Scientist: The target is a cytidyltransferase-like domain-containing protein: MSANMFIGRFQPPHKGHQAIFNTYLDKGEPILIAIRNVPTDEKNPLTALQVYYLWKEIYRDNALVQIMVIPDIKSVNYGRDVGYAVNEIEAPKEIQRISATFIRDEIKSGKTNWKNYVDSSVWDAIQQILLK

The starting minibinder is: GKEEQKRLKGLARDLSAKLLELFPNSRKVKITVEFLEQLRGQDFTARQFVRQVRGAAKWFEPEEKELIKKALIEQMEKNGVDWRKHLDLLDFN

In silico complex, binder last:
């Protein structure tokens, strides 16, 4: 069965991402999470391996989810007969406000509201990364 | 170049084997090794590789971090990759 691919940096993985993935997971369709292998910096403090680990933990018991690392990309291109769709998927309104920046800032400040937006399976791992 | 990529991909293979030997029952190591295998399908730099291993080490106890660091240095030596150029990254704290 063909997979539904999502490309991103995921700094960090959060429930906003998961809500978008659920567009297909709720239908029983497989997804492929493609992690861009970018250098770490202030807005991308997690390595690709750390992001890979977090998604593997979040979806450890879900056979519909495949996770891979790709080189960083400059473009995504298609010709007339590519055989796949390109869609913009909007998260549900109640969770559209989830921000990776907010989550990172909250963790660094020792606050706890970020836990409402991150899968509990990875709370400890994310704190260990971001609190050093 | 091409010879450097051959050495780096050998390093990824050899470190993966060593980590599984050191930590045969660790899910963290299993996942790390899965990632390193995917990385072998791409070109990467020695610094990128060291950063990935350092990042994975953050989830280990201090004694385990030292074993991972030692394994990394030993496999870099074995594969002809100069670890001394990356001393600034080899503090796994």
């Amino acid at each position: 069965m063909s997979a539904n691919m999502f490309i991103g940096r995921f700094q960090p993985p959060h429930k906003g991402h998961q809500a978008i993935f659920n567009t297909y997971l709720d239908k029983g369709e497989p997804i492929l999470i493609a992690i861009r292998n970018v250098p770490t910096d202030e807005k991308n403090p997690l390595t690709a391996l750390q992001v890979y680990y977090l998604w593997k933990e979040i979806y450890r018991d879900n056979a519909l989810v495949q996770i891979m690392v790709i080189p960083d990309i400059k473009s995504v291109n298609y010709g007339r007969d590519v055989g796949y769709a390109v869609n913009e998927i909007e998260a549900p309104k109640e969770i559209q406000r989830i921000s990776a920046t907010f989550i990172r800032d909250e963790i660094k400040s020792g606050k706890t509201n970020w836990k409402n937006y991150v899968d509990s399976s990875v709370w400890d791992a994310i704190q260990q990364i971001l609190l050093k | 170049g091409k010879e450097e990529q051959k050495r780096l991909k050998g390093l990824a293979r050899d470190l993966s084997a060593k980590l599984l030997e050191l930590f045969p029952n660790s899910r963290k190591v299993k996942i790390t090794v899965e990632f390193l295998e995917q990385l072998r399908g791409q070109d990467f730099t020695a610094r990128q590789f060291v950063r990935q291993v350092r990042g994975a080490a953050k989830w280990f106890e201090p004694e385990e971090k030292e074993l991972i660091k030692k394994a990394l240095i030993e496999q870099m030596e074995k594969n002809g990759v100069d670890w001394r150029k990356h001393l600034d990254l080899l503090d796994f704290n």

All structures and binding effects here are computed, not measured.

Would a candidate with tryptophan in place of the binder's Gln52 be preferred over the starting design?

Colleague: No, predicted binding is about the same. Gln52, in helix 3, hydrogen-bonds to the target's Asn37, Thr47 and Leu49 backbone. Tryptophan gives up those bonds but lies against Thr47 and Leu49, so nonpolar contact may compensate. Glutamine stays.

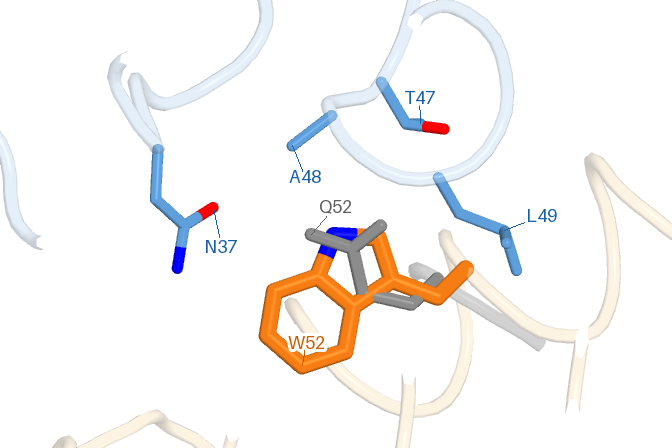
Tryptophan in place of Gln52 near the target's Asn37, Thr47 and Leu49, with the old side chain gray, the new one orange and target residues blue. Throughout, dashed lines are the polar contacts of just the one model drawn; the text goes by what most predictions agree on, which may be fewer bonds.

Scientist: Does aspartate in place of Glu34 make the binder stickier?

Colleague: No, it is modelled as about equally sticky. From helix 2, Glu34 rests against the target's Tyr52, hydrogen-bonds to it and forms a salt bridge with the target's Lys56. The shorter aspartate keeps only the packing, which suggests those polar links are dispensable. Glutamate stays.

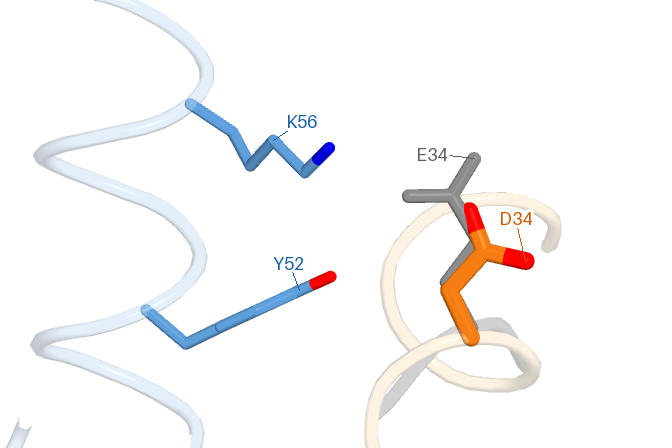
Aspartate in place of Glu34, with the target's Tyr52 and Lys56.

Scientist: What does alanine in place of Glu34 do to binding strength?

Colleague: Predicted strength falls sharply. Alanine loses the polar links and only grazes the target's Tyr52. Since aspartate is tolerated, the loss that matters is probably the packing, the negative charge, or both.

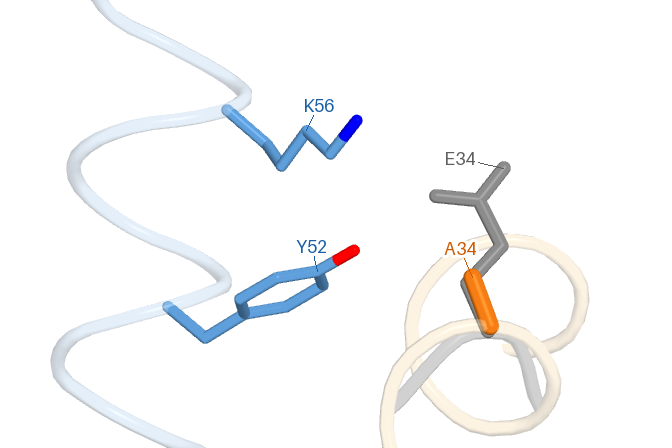
Alanine in place of Glu34, with the target's Tyr52 and Lys56.

Scientist: With valine in place of Phe35, should we expect an improvement?

Colleague: No, expect a steep decline. Phe35, in helix 2, sits against a largely hydrophobic patch formed by the target's Ala48, Leu49, Tyr52 and Val69. Valine reaches only Leu49 and Tyr52, and probably leaves the patch underfilled.

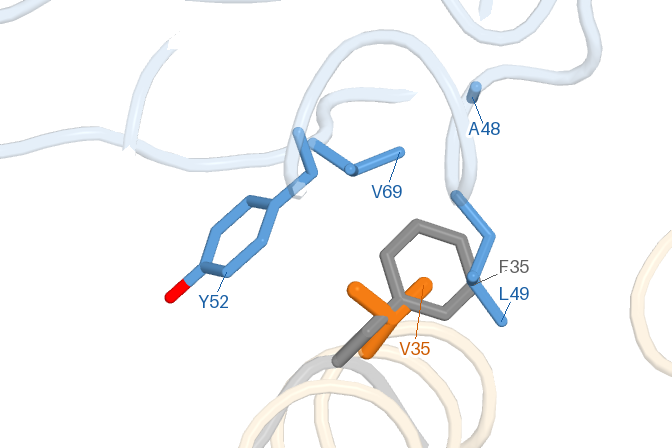
Valine in place of Phe35, with the target's Ala48, Leu49, Tyr52 and Val69.

Scientist: Is complex formation favored or disfavored by threonine in place of Glu34?

Colleague: Strongly disfavored, in the prediction. Like alanine, threonine is uncharged, makes no salt bridge to the target's Lys56 and hardly meets its Tyr52. A hydroxyl on a short, branched side chain seems a poor substitute for a carboxylate.

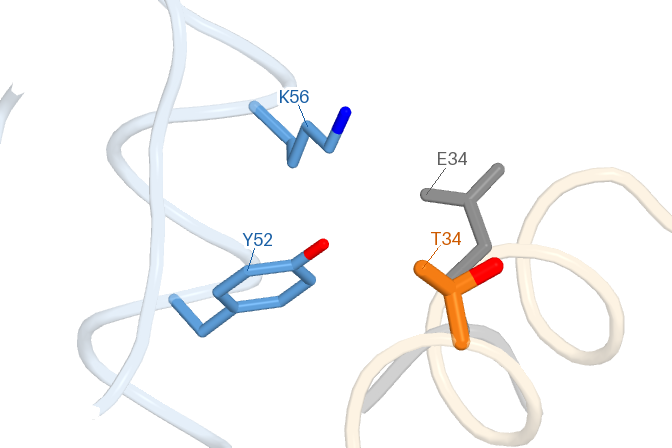
Threonine in place of Glu34, with the target's Tyr52 and Lys56.

Scientist: Does lysine in place of Arg27 help or hurt?

Colleague: It hurts predicted binding badly. Arg27, in helix 2, forms a salt bridge with the target's Glu57, hydrogen-bonds to its Lys56 backbone and lies along Glu57 and Arg60, despite the latter's like charge. Lysine keeps just the salt bridge. Arginine's flat guanidinium group apparently offers bonding and packing that charge alone cannot replace.

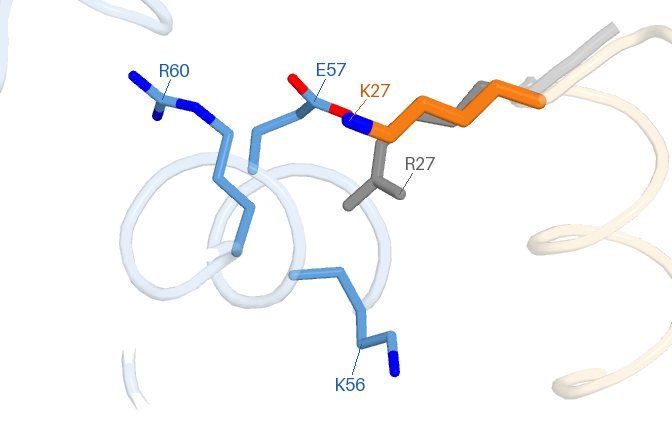
Lysine in place of Arg27, with the target's Lys56, Glu57 and Arg60.

Scientist: Would phenylalanine in place of Trp59 be preferred over the running best?

Colleague: Yes, it is predicted to bind better and becomes the running best. Trp59, in helix 3, contacts the target's Gln50, Tyr53, Ala125, Gln128 and Ile129. Phenylalanine retains these except Gln128, and loses a hydrogen bond to the Ala125 backbone. Meanwhile the binder's Lys58 gains one to the Ile129 backbone. The smaller ring may fit more comfortably, but the contacts don't settle why.

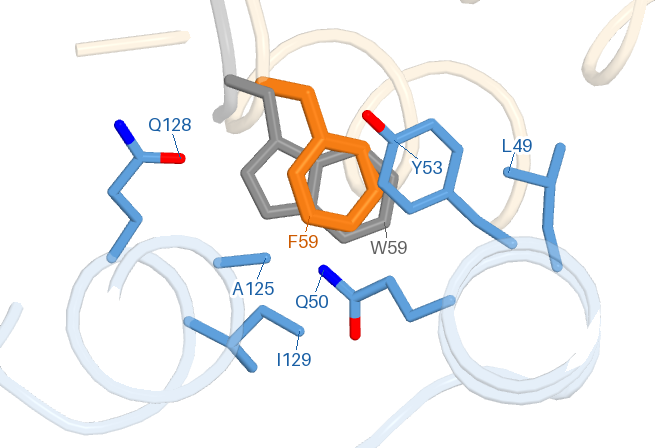
Phenylalanine in place of Trp59, with the target's Gln50, Tyr53, Ala125, Gln128 and Ile129.

Scientist: Does valine in place of Lys28 make that design stickier?

Colleague: No, predicted stickiness is much the same. Either side chain leans from helix 2 onto the target's Tyr53, so the contact seems to need only some hydrocarbon surface. Lysine stays.

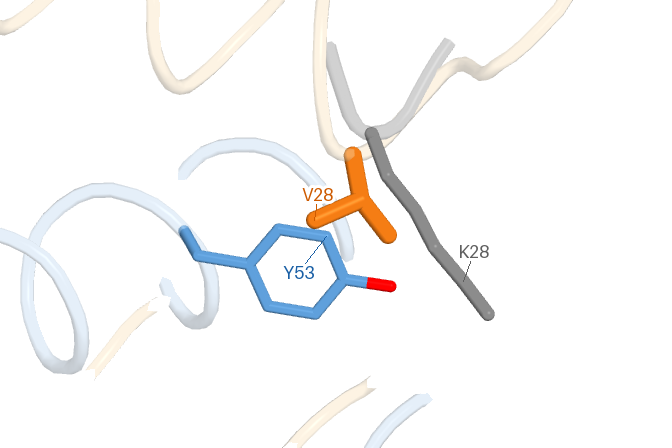
Valine in place of Lys28, with the target's Tyr53.

Scientist: How does arginine in place of Lys9 affect binding strength?

Colleague: Computed strength is essentially unaffected. Neither residue at this helix 1 position makes lasting contact with the target, and the charge is conserved. Lysine stays.

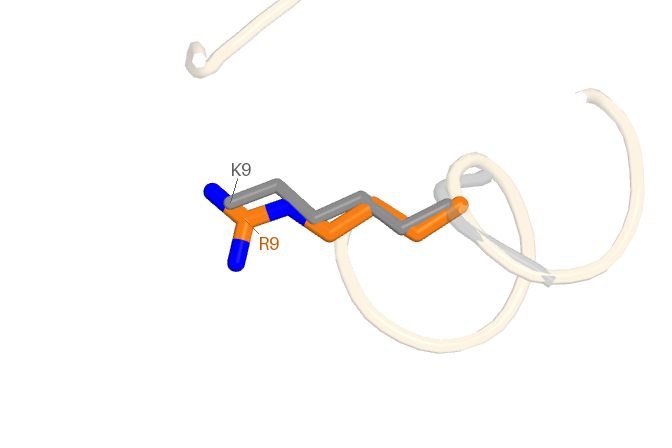
Arginine in place of Lys9, with no target residue near enough to draw.

Scientist: Should we expect isoleucine in place of Phe35 to improve the binder?

Colleague: No, expect a large decline. This candidate has no reliably predicted placement on the target, so its contacts can't be read. Isoleucine is hydrophobic, but its branched shape may not cover the patch as the ring does.

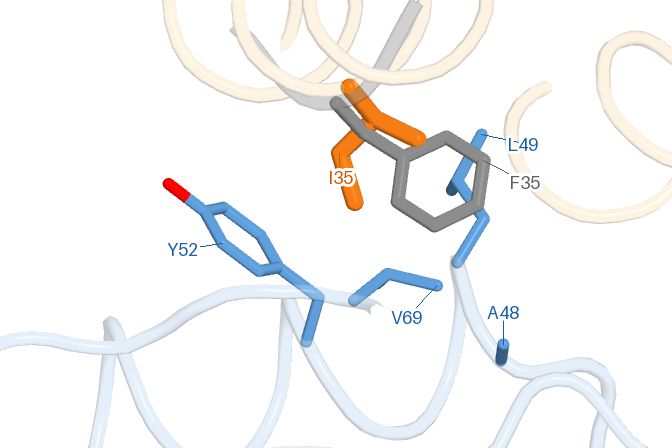
Isoleucine in place of Phe35, with the target's Ala48, Leu49, Tyr52 and Val69.

Scientist: Does leucine in place of Phe35 favor complex formation?

Colleague: It is predicted to disfavor it heavily. Leucine touches the target's Leu49 and Val69 but misses Ala48 and Tyr52. With valine and isoleucine, this points to a need for the size and flatness of an aromatic ring.

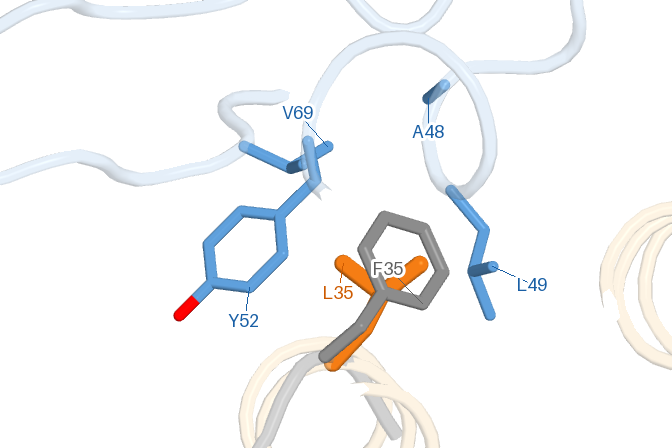
Leucine in place of Phe35, with the target's Ala48, Leu49, Tyr52 and Val69.

Scientist: Is phenylalanine in place of Gln38 a help or a hindrance?

Colleague: Neither, by the prediction. Gln38, in helix 2, hydrogen-bonds to the target's Tyr52 and Val69 backbone and contacts Met68 and Val69. Phenylalanine cannot make those bonds but settles against Tyr52, Met68 and Val69, plausibly an even trade. Glutamine stays.

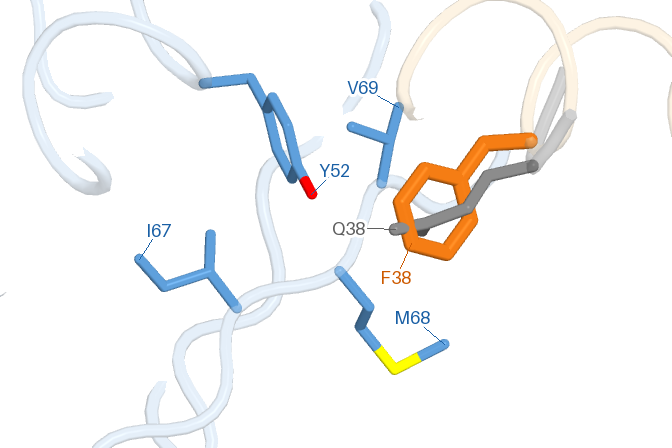
Phenylalanine in place of Gln38, with the target's Tyr52, Met68 and Val69.

Scientist: Would valine in place of Lys58 be preferred over the running best?

Colleague: Yes, its predicted binding is better, and it joins Phe59 in the new running best. Lys58, in helix 3, hydrogen-bonds to the backbone of the target's Ile129, whereas valine nestles against the target's Lys132. Removing a positive charge near that lysine, while offering nonpolar contact, may outweigh the lost bond.

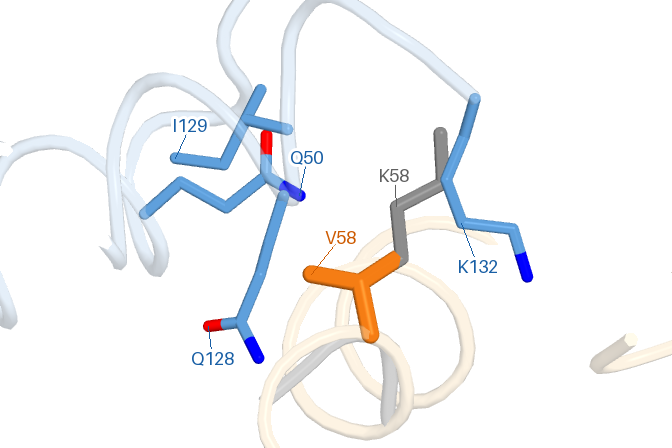
Valine in place of Lys58, with the target's Gln128, Ile129 and Lys132.

Scientist: Does tyrosine in place of Ala56 make the binder stickier?

Colleague: No, it is modelled as far less sticky. Both residues touch the target's Leu49 from helix 3, so the contacts don't explain the drop. The space may simply be too tight for a ring.

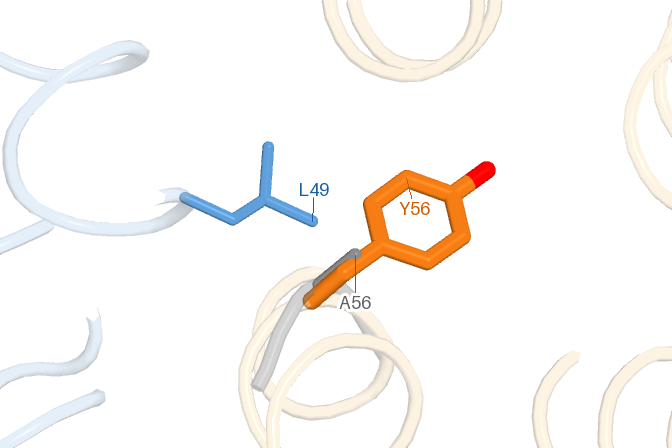
Tyrosine in place of Ala56, with the target's Leu49.

Scientist: What is the impact of valine in place of Gln38?

Colleague: Predicted binding strength decreases greatly. Valine touches the target's Val69 but loses glutamine's hydrogen bonds and its contact with Met68. Phenylalanine manages without those bonds, so the likely requirement is enough reach to engage Tyr52 and Met68.

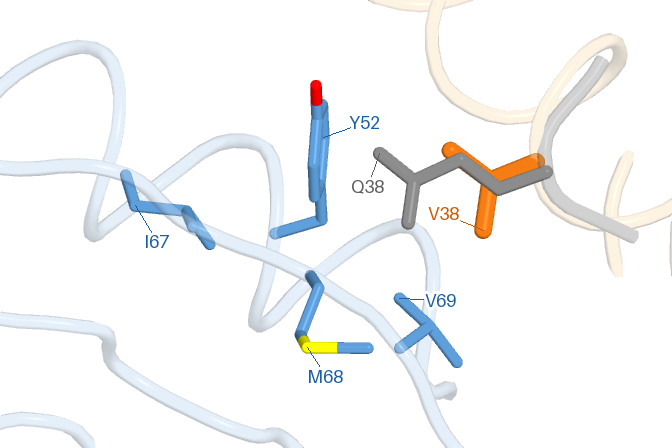
Valine in place of Gln38, with the target's Tyr52, Met68 and Val69.

Scientist: Now that the binder carries Val58, should we expect improvement from leucine in place of Phe35?

Colleague: No, expect a large decline again. Leucine reaches the target's Tyr52 this time, along with Leu49 and Val69, but still misses Ala48. Touching most of the same residues apparently doesn't reproduce the ring's fit.

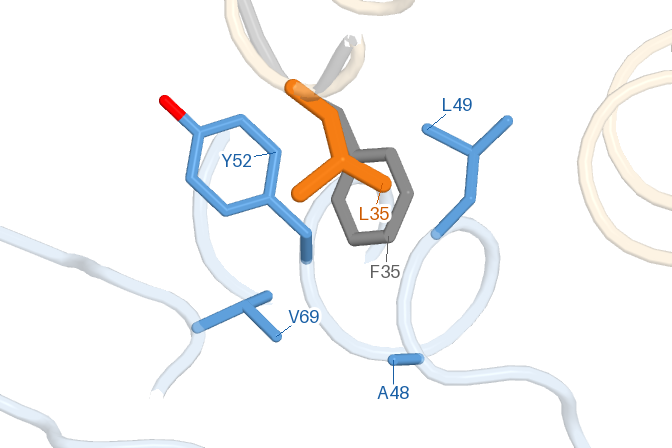
Leucine in place of Phe35, with the target's Ala48, Leu49, Tyr52 and Val69.

Scientist: Is complex formation favored by proline in place of Arg51?

Colleague: It is predicted to be about unchanged. Arg51, in helix 3, only brushes the target's Thr40 and Thr47, and proline brushes Thr47, so there is probably little to lose. Proline can disrupt a helix but seems tolerated here. Arginine stays.

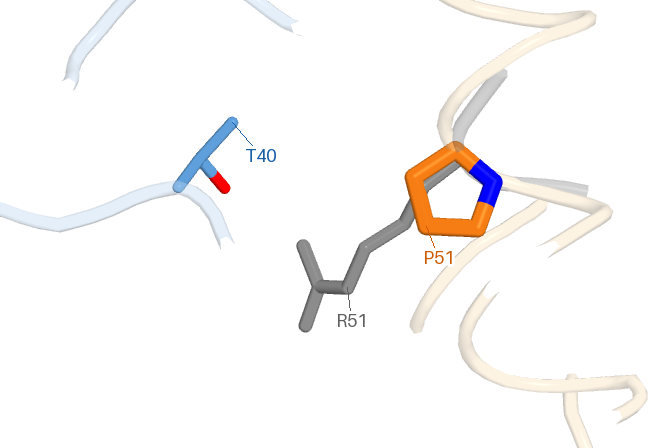
Proline in place of Arg51, with the target's Thr40.

Scientist: Does arginine in place of Asn25 help or hurt?

Colleague: Neither, as computed. This loop position holds no steady contact with the target with either side chain, so asparagine stays.

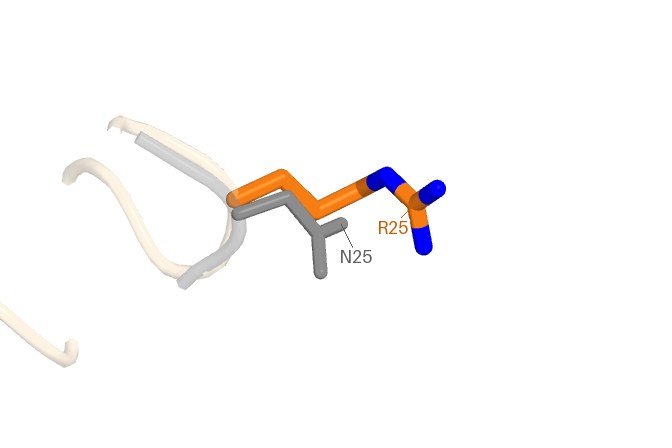
Arginine in place of Asn25, with no target residue near enough to draw.

Scientist: Which design is best overall?

Colleague: The one with phenylalanine in place of Trp59 and valine in place of Lys58. It is predicted to bind far better than the start, through a confidently modelled interface. Its sequence is: GKEEQKRLKGLARDLSAKLLELFPNSRKVKITVEFLEQLRGQDFTARQFVRQVRGAAVFFEPEEKELIKKALIEQMEKNGVDWRKHLDLLDFN

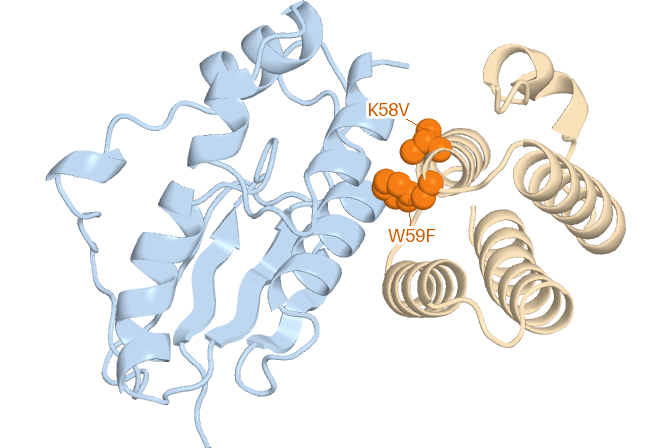
The whole final complex, with the target pale blue, the binder pale orange and the side chains that differ from the start as orange spheres.

Scientist: So what does this target want from a binder?

Colleague: The predictions favor an interface carried by helices 2 and 3. In helix 2, they favor phenylalanine at 35 for the target's patch around Leu49 and Val69, arginine at 27 beside its Glu57, and an acidic residue at 34 against its Tyr52. Position 38 takes a side chain with reach, either glutamine or phenylalanine.

In helix 3, they favor phenylalanine over tryptophan at 59, against the target's Tyr53 and Ile129, valine over lysine at 58, beside its Lys132, and alanine at 56, against its Leu49. Binder positions 9, 25, 28, 51 and 52 tolerate the mutations tried, with no predicted gain.

They argue against aliphatic replacements at 35, lysine at 27, short uncharged residues at 34, valine at 38 and a bulky ring at 56.